# A minibinder for a phosphotransferase EIIA protein

The target was EIIA 2 of the phosphoenolpyruvate-dependent sugar phosphotransferase system, from unclassified Candidatus Hydrogenedentes.

Target sequence: MNRLPDIIAERFPQLNLLIAYPALMEYAPPSEYEIPDRTSQHMILPVTLDQAVPLDMALQTMAARLSDGDAQRNDIMKLLRQAAADYPVELVPGIVMLHAHSDSVESTTILVGAGGAGWSFPGVETPAGTILALISPRSNSPEVHLAALSQLARACREGEFTRVIREPMSAEDIAGVLKTAIRKAIPDGNAEA

Starting binder sequence: SLKKKNLELLKFLIERADGSLKKSLERAYKKVKEAKENEDSEDYIYYFTPTIVILLFIYLANQ

Predicted complex (target, then binder):
């Protein structure tokens, strides 16, 4: 064993990476976040953002995509606002990932907010006009949530995706490329010996 | 404790990171240090620990 991720997992067992880490670094079936519909295991929803609005308005637009009413929208908005203030993650320059748990989703959902002019996030050097929000139901285990986050992060750091986001793209186009990249990370059946 | 273990990991990563990732790790360190240690591990399991693991993934991908 000479891979740096495995060395760190041995040094820091509190990360519980033996369960989730294969999904992060190598191909492994993410069995614990499975939903019944295998062709849409993650919902990936595009959201066009207005270039001229502040971040708070962009987050409201994203929250509205998932909600059927004011209570659900306000709950999702609170979680996104908290994530944006407390633990935003720059996946690559120009793309910030947010994550949360909410009972307002029935399955892991990725909102692809795109088209923004670029907002500053705490601890993030590059302003980001693309916001990827991964929201899991609270019924999902932490390992399922982490596996989904890892698949999203891996997809966004893949070279073709990184090249594509340098150019103007619609939220729908970004969501399509992302869906393909994440689907490749989830095997249909790998019984080949 | 999970808080102490996460602070040790964050310190380890901060010493080795630079740029925007270092700033993100320093912010996570402050947030975890300021968090009250409690028996309700939901904040650590669902919010802090996944964030720290993704920052670790970014660190490793940058190596």

All structures were generated by a model, and every effect on binding was predicted from them rather than measured.

## The first helix and the far end of the third

Consider binder phenylalanine 57 to tyrosine, at a third-helix position that rested against target Leu24, Ala153 and Arg154. Predicted affinity was about unchanged, so the starting design remained the running best. Tyr57 kept the latter two contacts and met target Ala23 in place of Leu24, suggesting that the site accepted either ring.

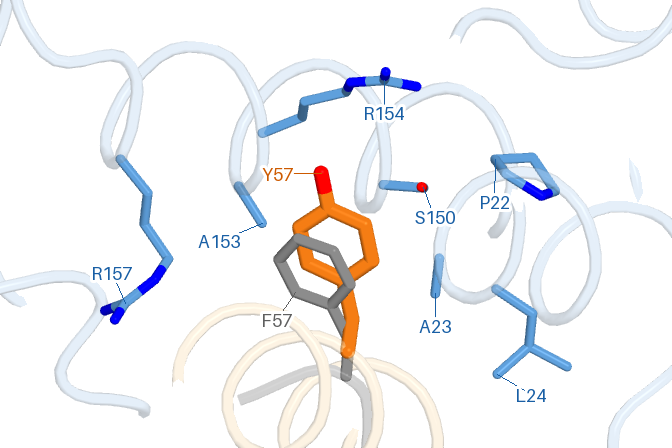
Phenylalanine 57 to tyrosine, with the old side chain gray, the new one orange, and target residues including Ala153 and Arg154 blue. Only one of the repeated predictions is pictured each time, with dashes for its possible hydrogen bonds; the description keeps to bonds found in a majority of the models.

The next design paired leucine 56 to alanine with tyrosine 59 to asparagine. Leu56 had touched target Ile8, while Tyr59 had no consistent partner. Predicted binding deteriorated sharply, and the binder could not be placed reliably. Shrinking both side chains may have removed too much nonpolar surface.

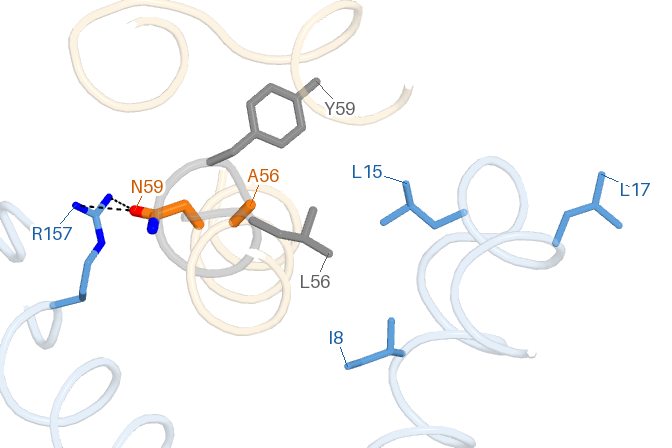
Leucine 56 to alanine and tyrosine 59 to asparagine, near target Ile8 and Leu15.

Asparagine 6 to glycine came with leucine 55 to phenylalanine, replacing residues that only grazed target Gln14 and Val89, respectively. The variant was modelled as a severely compromised binder with no dependable placement. Such light contacts did not explain this, though glycine can destabilize a helix and phenylalanine can crowd its neighbours.

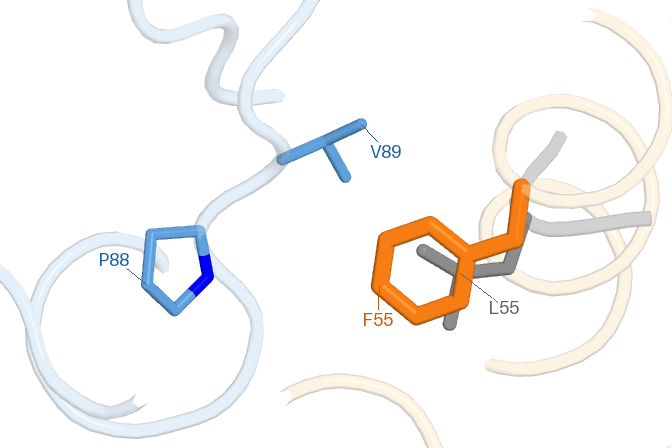
Leucine 55 to phenylalanine, beside target Pro88 and Val89.

Leucine 56 to phenylalanine enlarged the side chain facing target Ile8. The binder bearing it was predicted to perform like the running best, and was not kept. Phe56 reached target Leu15 as well as Ile8, while binder Gln63 lost target Leu4. The patch apparently had room for a ring without rewarding it.

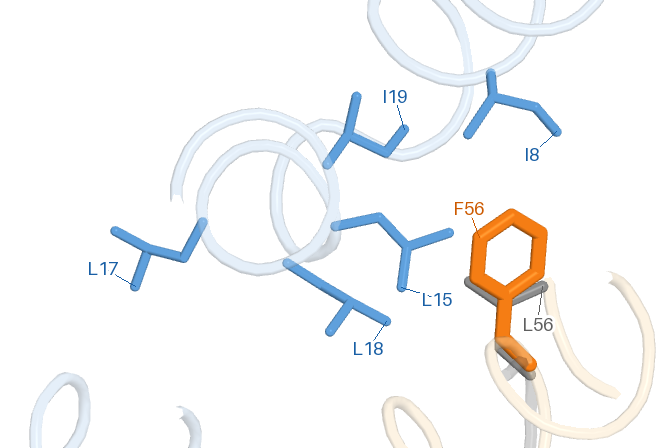
Leucine 56 to phenylalanine, with target Ile8 and Leu15.

In the first helix, glutamate 8 to valine accompanied leucine 9 to tryptophan. Glu8 had brushed target Phe12, and Leu9 had lain against target Phe12 and Leu15. With this pair, predicted binding came out weaker than for the running best. No reliable arrangement emerged; tryptophan may have been too bulky, but its effect was not isolated.

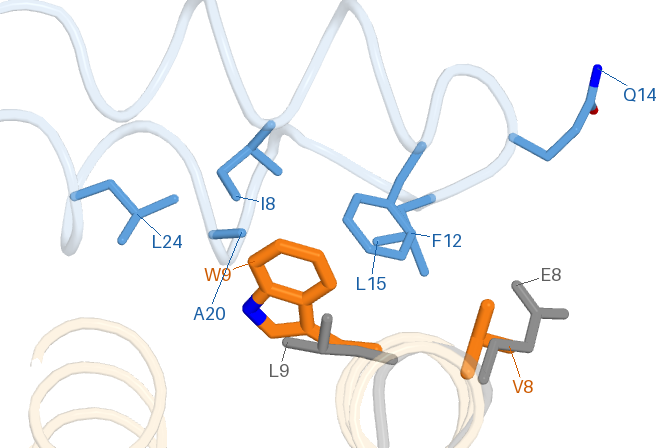
Glutamate 8 to valine and leucine 9 to tryptophan, near target Phe12 and Leu15.

Isoleucine 58 to arginine changed the third-helix residue resting on target Leu91. It left the binder's predicted hold far looser and its position uncertain. The likely cost was pressing a charged group, which prefers water, against a nonpolar surface.

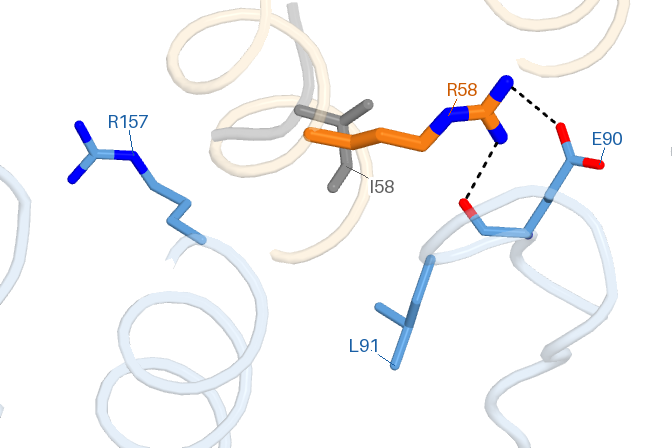
Isoleucine 58 to arginine, with target Leu91 and Arg157.

## The third helix's polar contacts and the tail

Consider next tyrosine 46 to arginine, where the ring had leaned on target His101 and Pro142. Predicted affinity rose, and this design became the running best. Arg46 stayed against His101 and hydrogen-bonded to it and to the backbone of target Arg138 and Asn140. Arginine offers several hydrogen-bond donors on a long arm, and those bonds probably outweighed repulsion from the nearby Arg138 side chain.

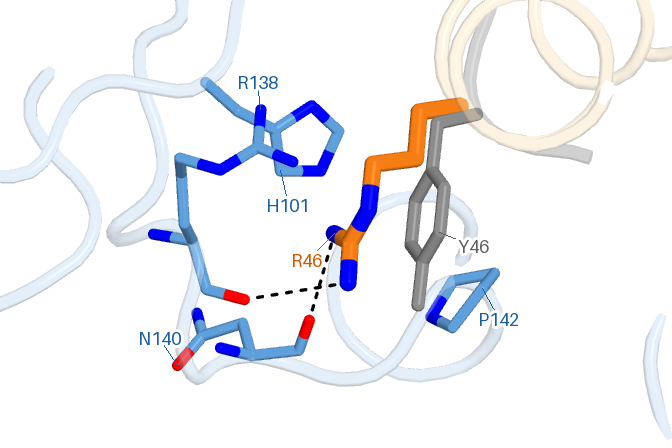
Tyrosine 46 to arginine, among target His101, Arg138 and Asn140.

With Arg46 in place, glutamate 42 to leucine was combined with threonine 51 to glutamate. Glu42 had formed a salt bridge with target Arg138; Thr51 had touched target Tyr87 and hydrogen-bonded to target His99. Computed binding deteriorated greatly, and no trustworthy complex resulted. Removing the salt bridge, burying a new charge at position 51, or both could have been responsible.

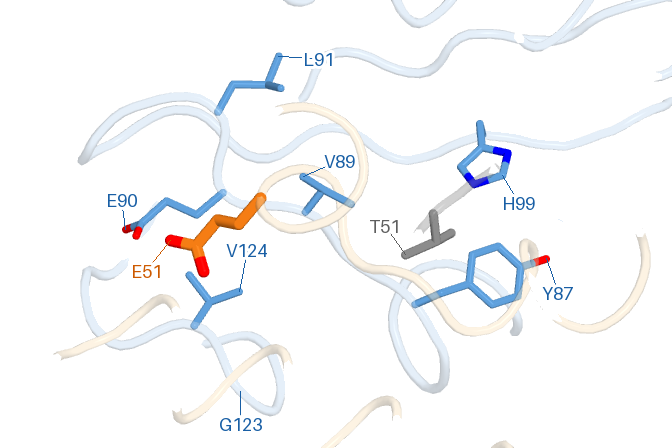
Threonine 51 to glutamate, overlaid on the earlier design's pose near target Tyr87 and His99.

Glutamine 63 to phenylalanine altered the binder's terminal residue, which had contacted target Leu4. This variant behaved as a compromised binder in the prediction. Phe63 found no lasting partner, so the substitution probably exchanged a useful contact for an exposed nonpolar ring.

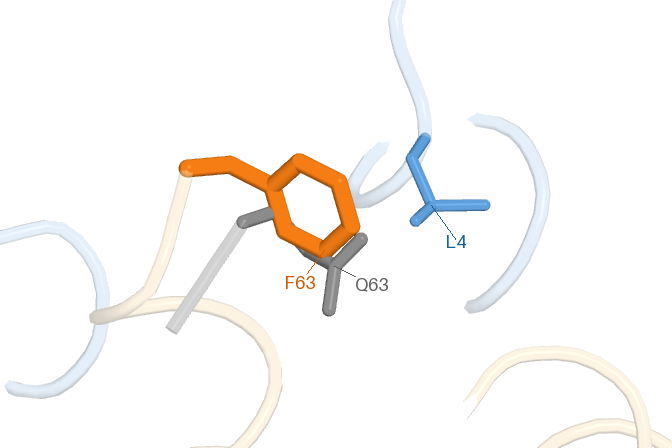
Glutamine 63 to phenylalanine, with target Leu4.

## The second helix and the surroundings of target Tyr87

Serine 20 to tyrosine replaced a small second-helix residue that hydrogen-bonded to target Glu90 and touched target Glu125. The binder bearing it was predicted to underperform the running best. Tyr20 bonded to the target backbone from Gly123 to Glu125, but binder Lys23 lost its salt bridge to Glu125, and binder Ser24 its backbone-to-backbone bond with Gly123. The ring may have made its contacts by displacing better ones.

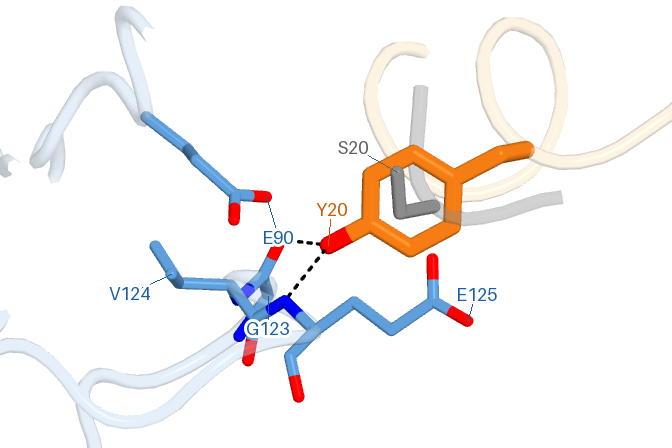
Serine 20 to tyrosine, beside target Glu90, Gly123 and Glu125.

On the third helix, tyrosine 47 to lysine replaced a ring lying against target Tyr87 and Ala100. With lysine, predicted binding came out stronger, and Lys47 joined Arg46 in the running best. It kept the Tyr87 contact and hydrogen-bonded to target Gln82. A hydrocarbon stem with a polar tip plausibly suited this mixed surface, although the Gln82 bond did not appear in every model containing Lys47.

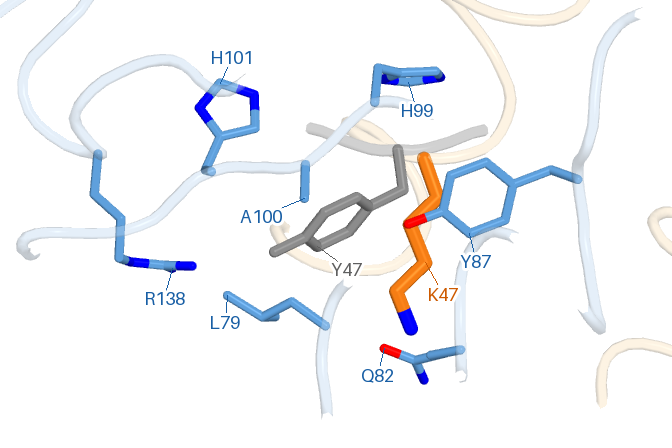
Tyrosine 47 to lysine, near target Gln82, Tyr87 and Ala100.

Alanine 28 to isoleucine was then paired with phenylalanine 57 to tyrosine. Ala28 had no regular target contact, and Phe57 by now lay against target Tyr27. The pair left the predicted hold tighter, and both substitutions were carried forward. Ile28 reached target Tyr87, while Tyr57 met target Leu24, Ala153, Arg154 and Arg157. Tyr57 alone had been neutral, hinting that the larger nonpolar side chain at 28 mattered, but that was in a different background and Ile28 was never tested alone.

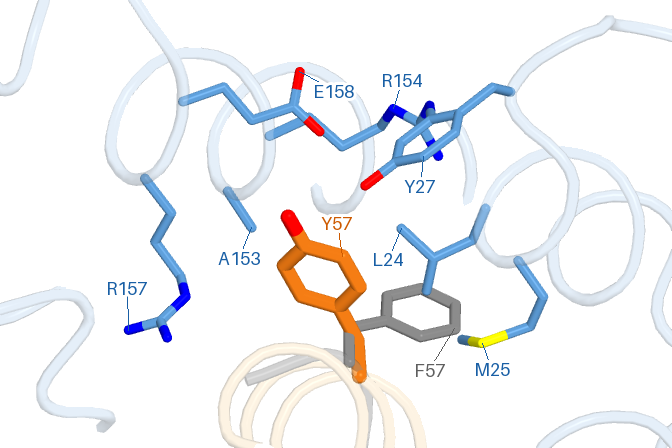
Phenylalanine 57 to tyrosine, among target Leu24, Tyr27, Arg154 and Arg157.

## The first helix's edges and the third helix's nonpolar face

Consider arginine 16 to tyrosine, at a first-helix position with no stable target partner. Relative to the running best, predicted affinity was lowered. Tyr16 only skimmed target Leu4, while the second helix lost bonds to target Glu90, Gly123 and Glu125. The substitution may have shifted how the helices sat.

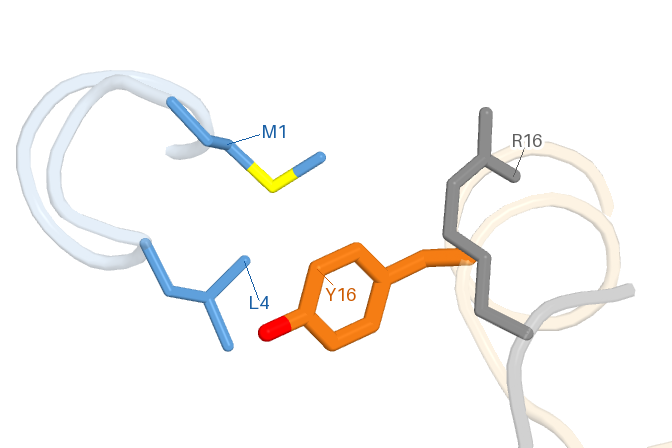
Arginine 16 to tyrosine, near target Met1 and Leu4.

Isoleucine 54 to valine came with asparagine 62 to aspartate. Ile54 had nestled among target Met97, Leu146, Leu149 and Ala153, and Asn62 had hydrogen-bonded to target Arg157. Here, predicted binding deteriorated. Asp62 formed a salt bridge with Arg157, but Val54, one carbon smaller, reached only Met97 and Leu149. The lost packing may have outweighed any benefit from the charge pair.

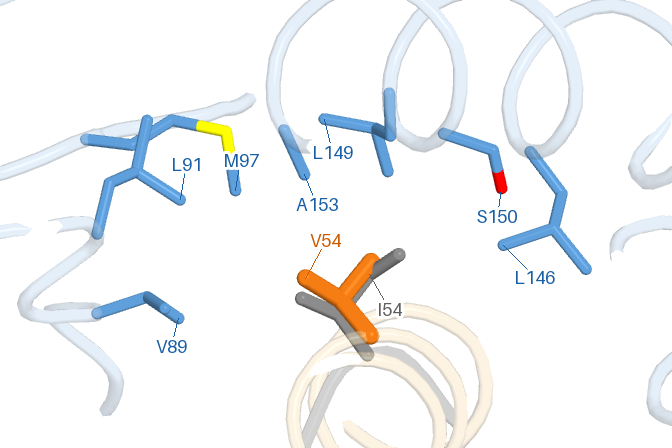
Isoleucine 54 to valine, among target Met97, Leu146, Leu149 and Ala153.

Another design joined lysine 5 to glutamate with aspartate 43 to serine. Lys5 had touched target Gln14, whereas Asp43 had no persistent target contact. The variant was predicted to be a severely compromised binder. Glu5 met target Phe12, Gln14 and Leu15, and Ser43 found no partner. However, binder Phe12 parted from target Phe12, and binder Ser24 lost its backbone-to-backbone bond with target Gly123, suggesting a wider disturbance.

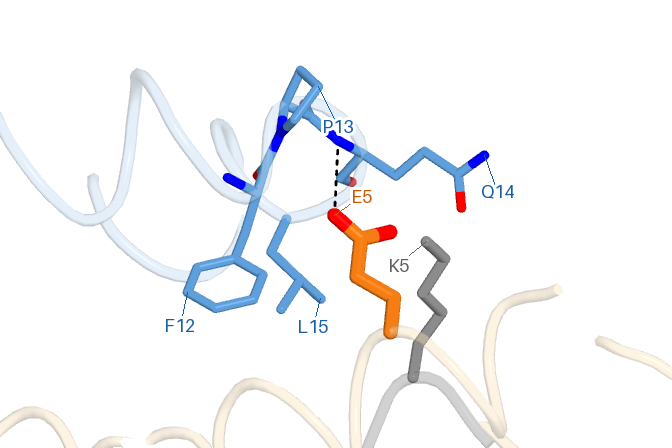
Lysine 5 to glutamate in the paired design, near target Phe12, Gln14 and Leu15.

Lysine 5 to glutamate was also tried alone, again beside target Gln14. This binder underperformed the running best in the prediction, though less severely than the pair. Glu5 bonded to the backbone of target Gln14 and Leu15, but the contact between the two Phe12 rings vanished again, as did the salt bridge from binder Lys23 to target Glu125. The charge reversal thus seemed costly by itself, and Ser43 had probably added a penalty that its contacts did not explain.

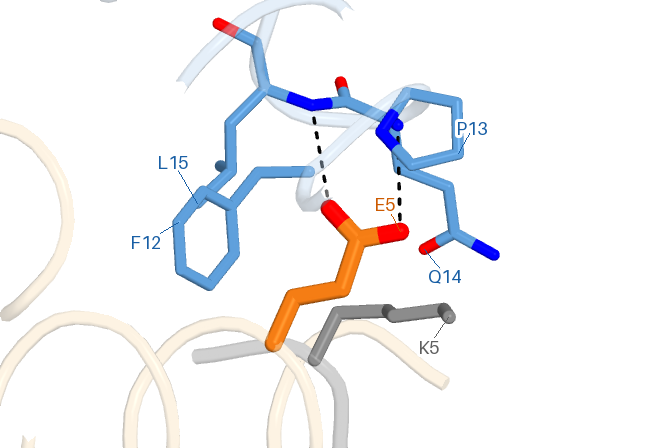
Lysine 5 to glutamate alone, near target Phe12, Gln14 and Leu15.

Leucine 2 to lysine accompanied isoleucine 54 to valine. Leu2 had no steady partner in the running best, while Ile54 filled the nonpolar patch around target Leu149. With these substitutions, predicted binding came out weaker. Lys2 made no lasting contact, and Val54 retained only target Met97. Both designs containing Val54 lost packing here, which suggested a need for isoleucine's reach, although neither isolated it.

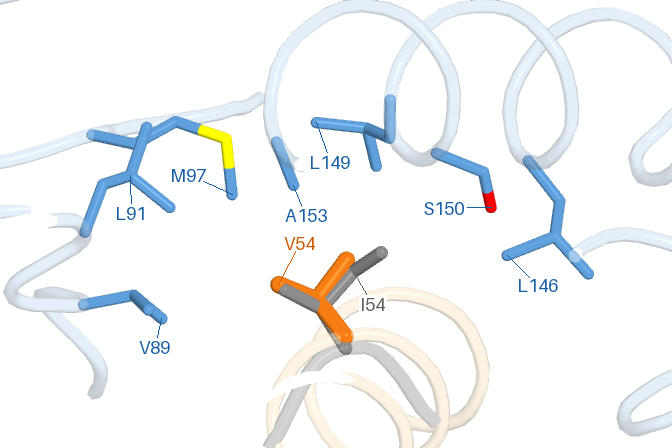
Isoleucine 54 to valine, with target Met97, Leu146 and Leu149.

## The whole interface

The best design overall carried alanine 28 to isoleucine, tyrosine 46 to arginine, tyrosine 47 to lysine and phenylalanine 57 to tyrosine. Its interface was modelled with confidence, and its predicted binding was far better than that of the starting design.

Final binder sequence: SLKKKNLELLKFLIERADGSLKKSLERIYKKVKEAKENEDSEDYIRKFTPTIVILLYIYLANQ

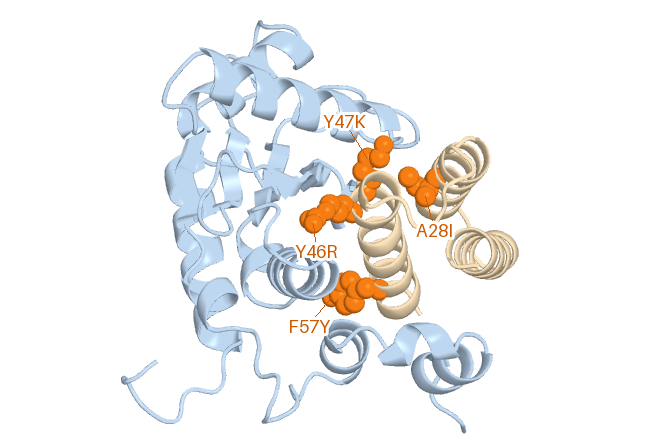
The final complex, with the target pale blue, the binder pale orange and the substituted side chains as orange spheres.

The predictions favored a nonpolar face on the binder's third helix: isoleucine at 54 against target Met97, Leu146 and Leu149, isoleucine at 58 against target Leu91, leucine or phenylalanine at 56, and an aromatic ring at 57. Nearer the start of that helix, they preferred long, positively charged hydrogen-bond donors to tyrosine at 46 and 47. Binder Ile28, Lys47 and Thr51 gathered around target Tyr87, while binder Leu9 and Phe12 covered target Phe12.

They also favored keeping binder Lys5, Arg16, Ser20 and Gln63, and disfavored arginine at 58, glutamate at 5, and the aromatic rings tried at 16, 20 and 63. Paired substitutions argued more tentatively against shrinking 54 or 56, enlarging 9, or placing a charge at 51. Overall, the predictions favored new contacts that spared the nonpolar face and the second helix's grip on the target loop from Gly123 to Glu125.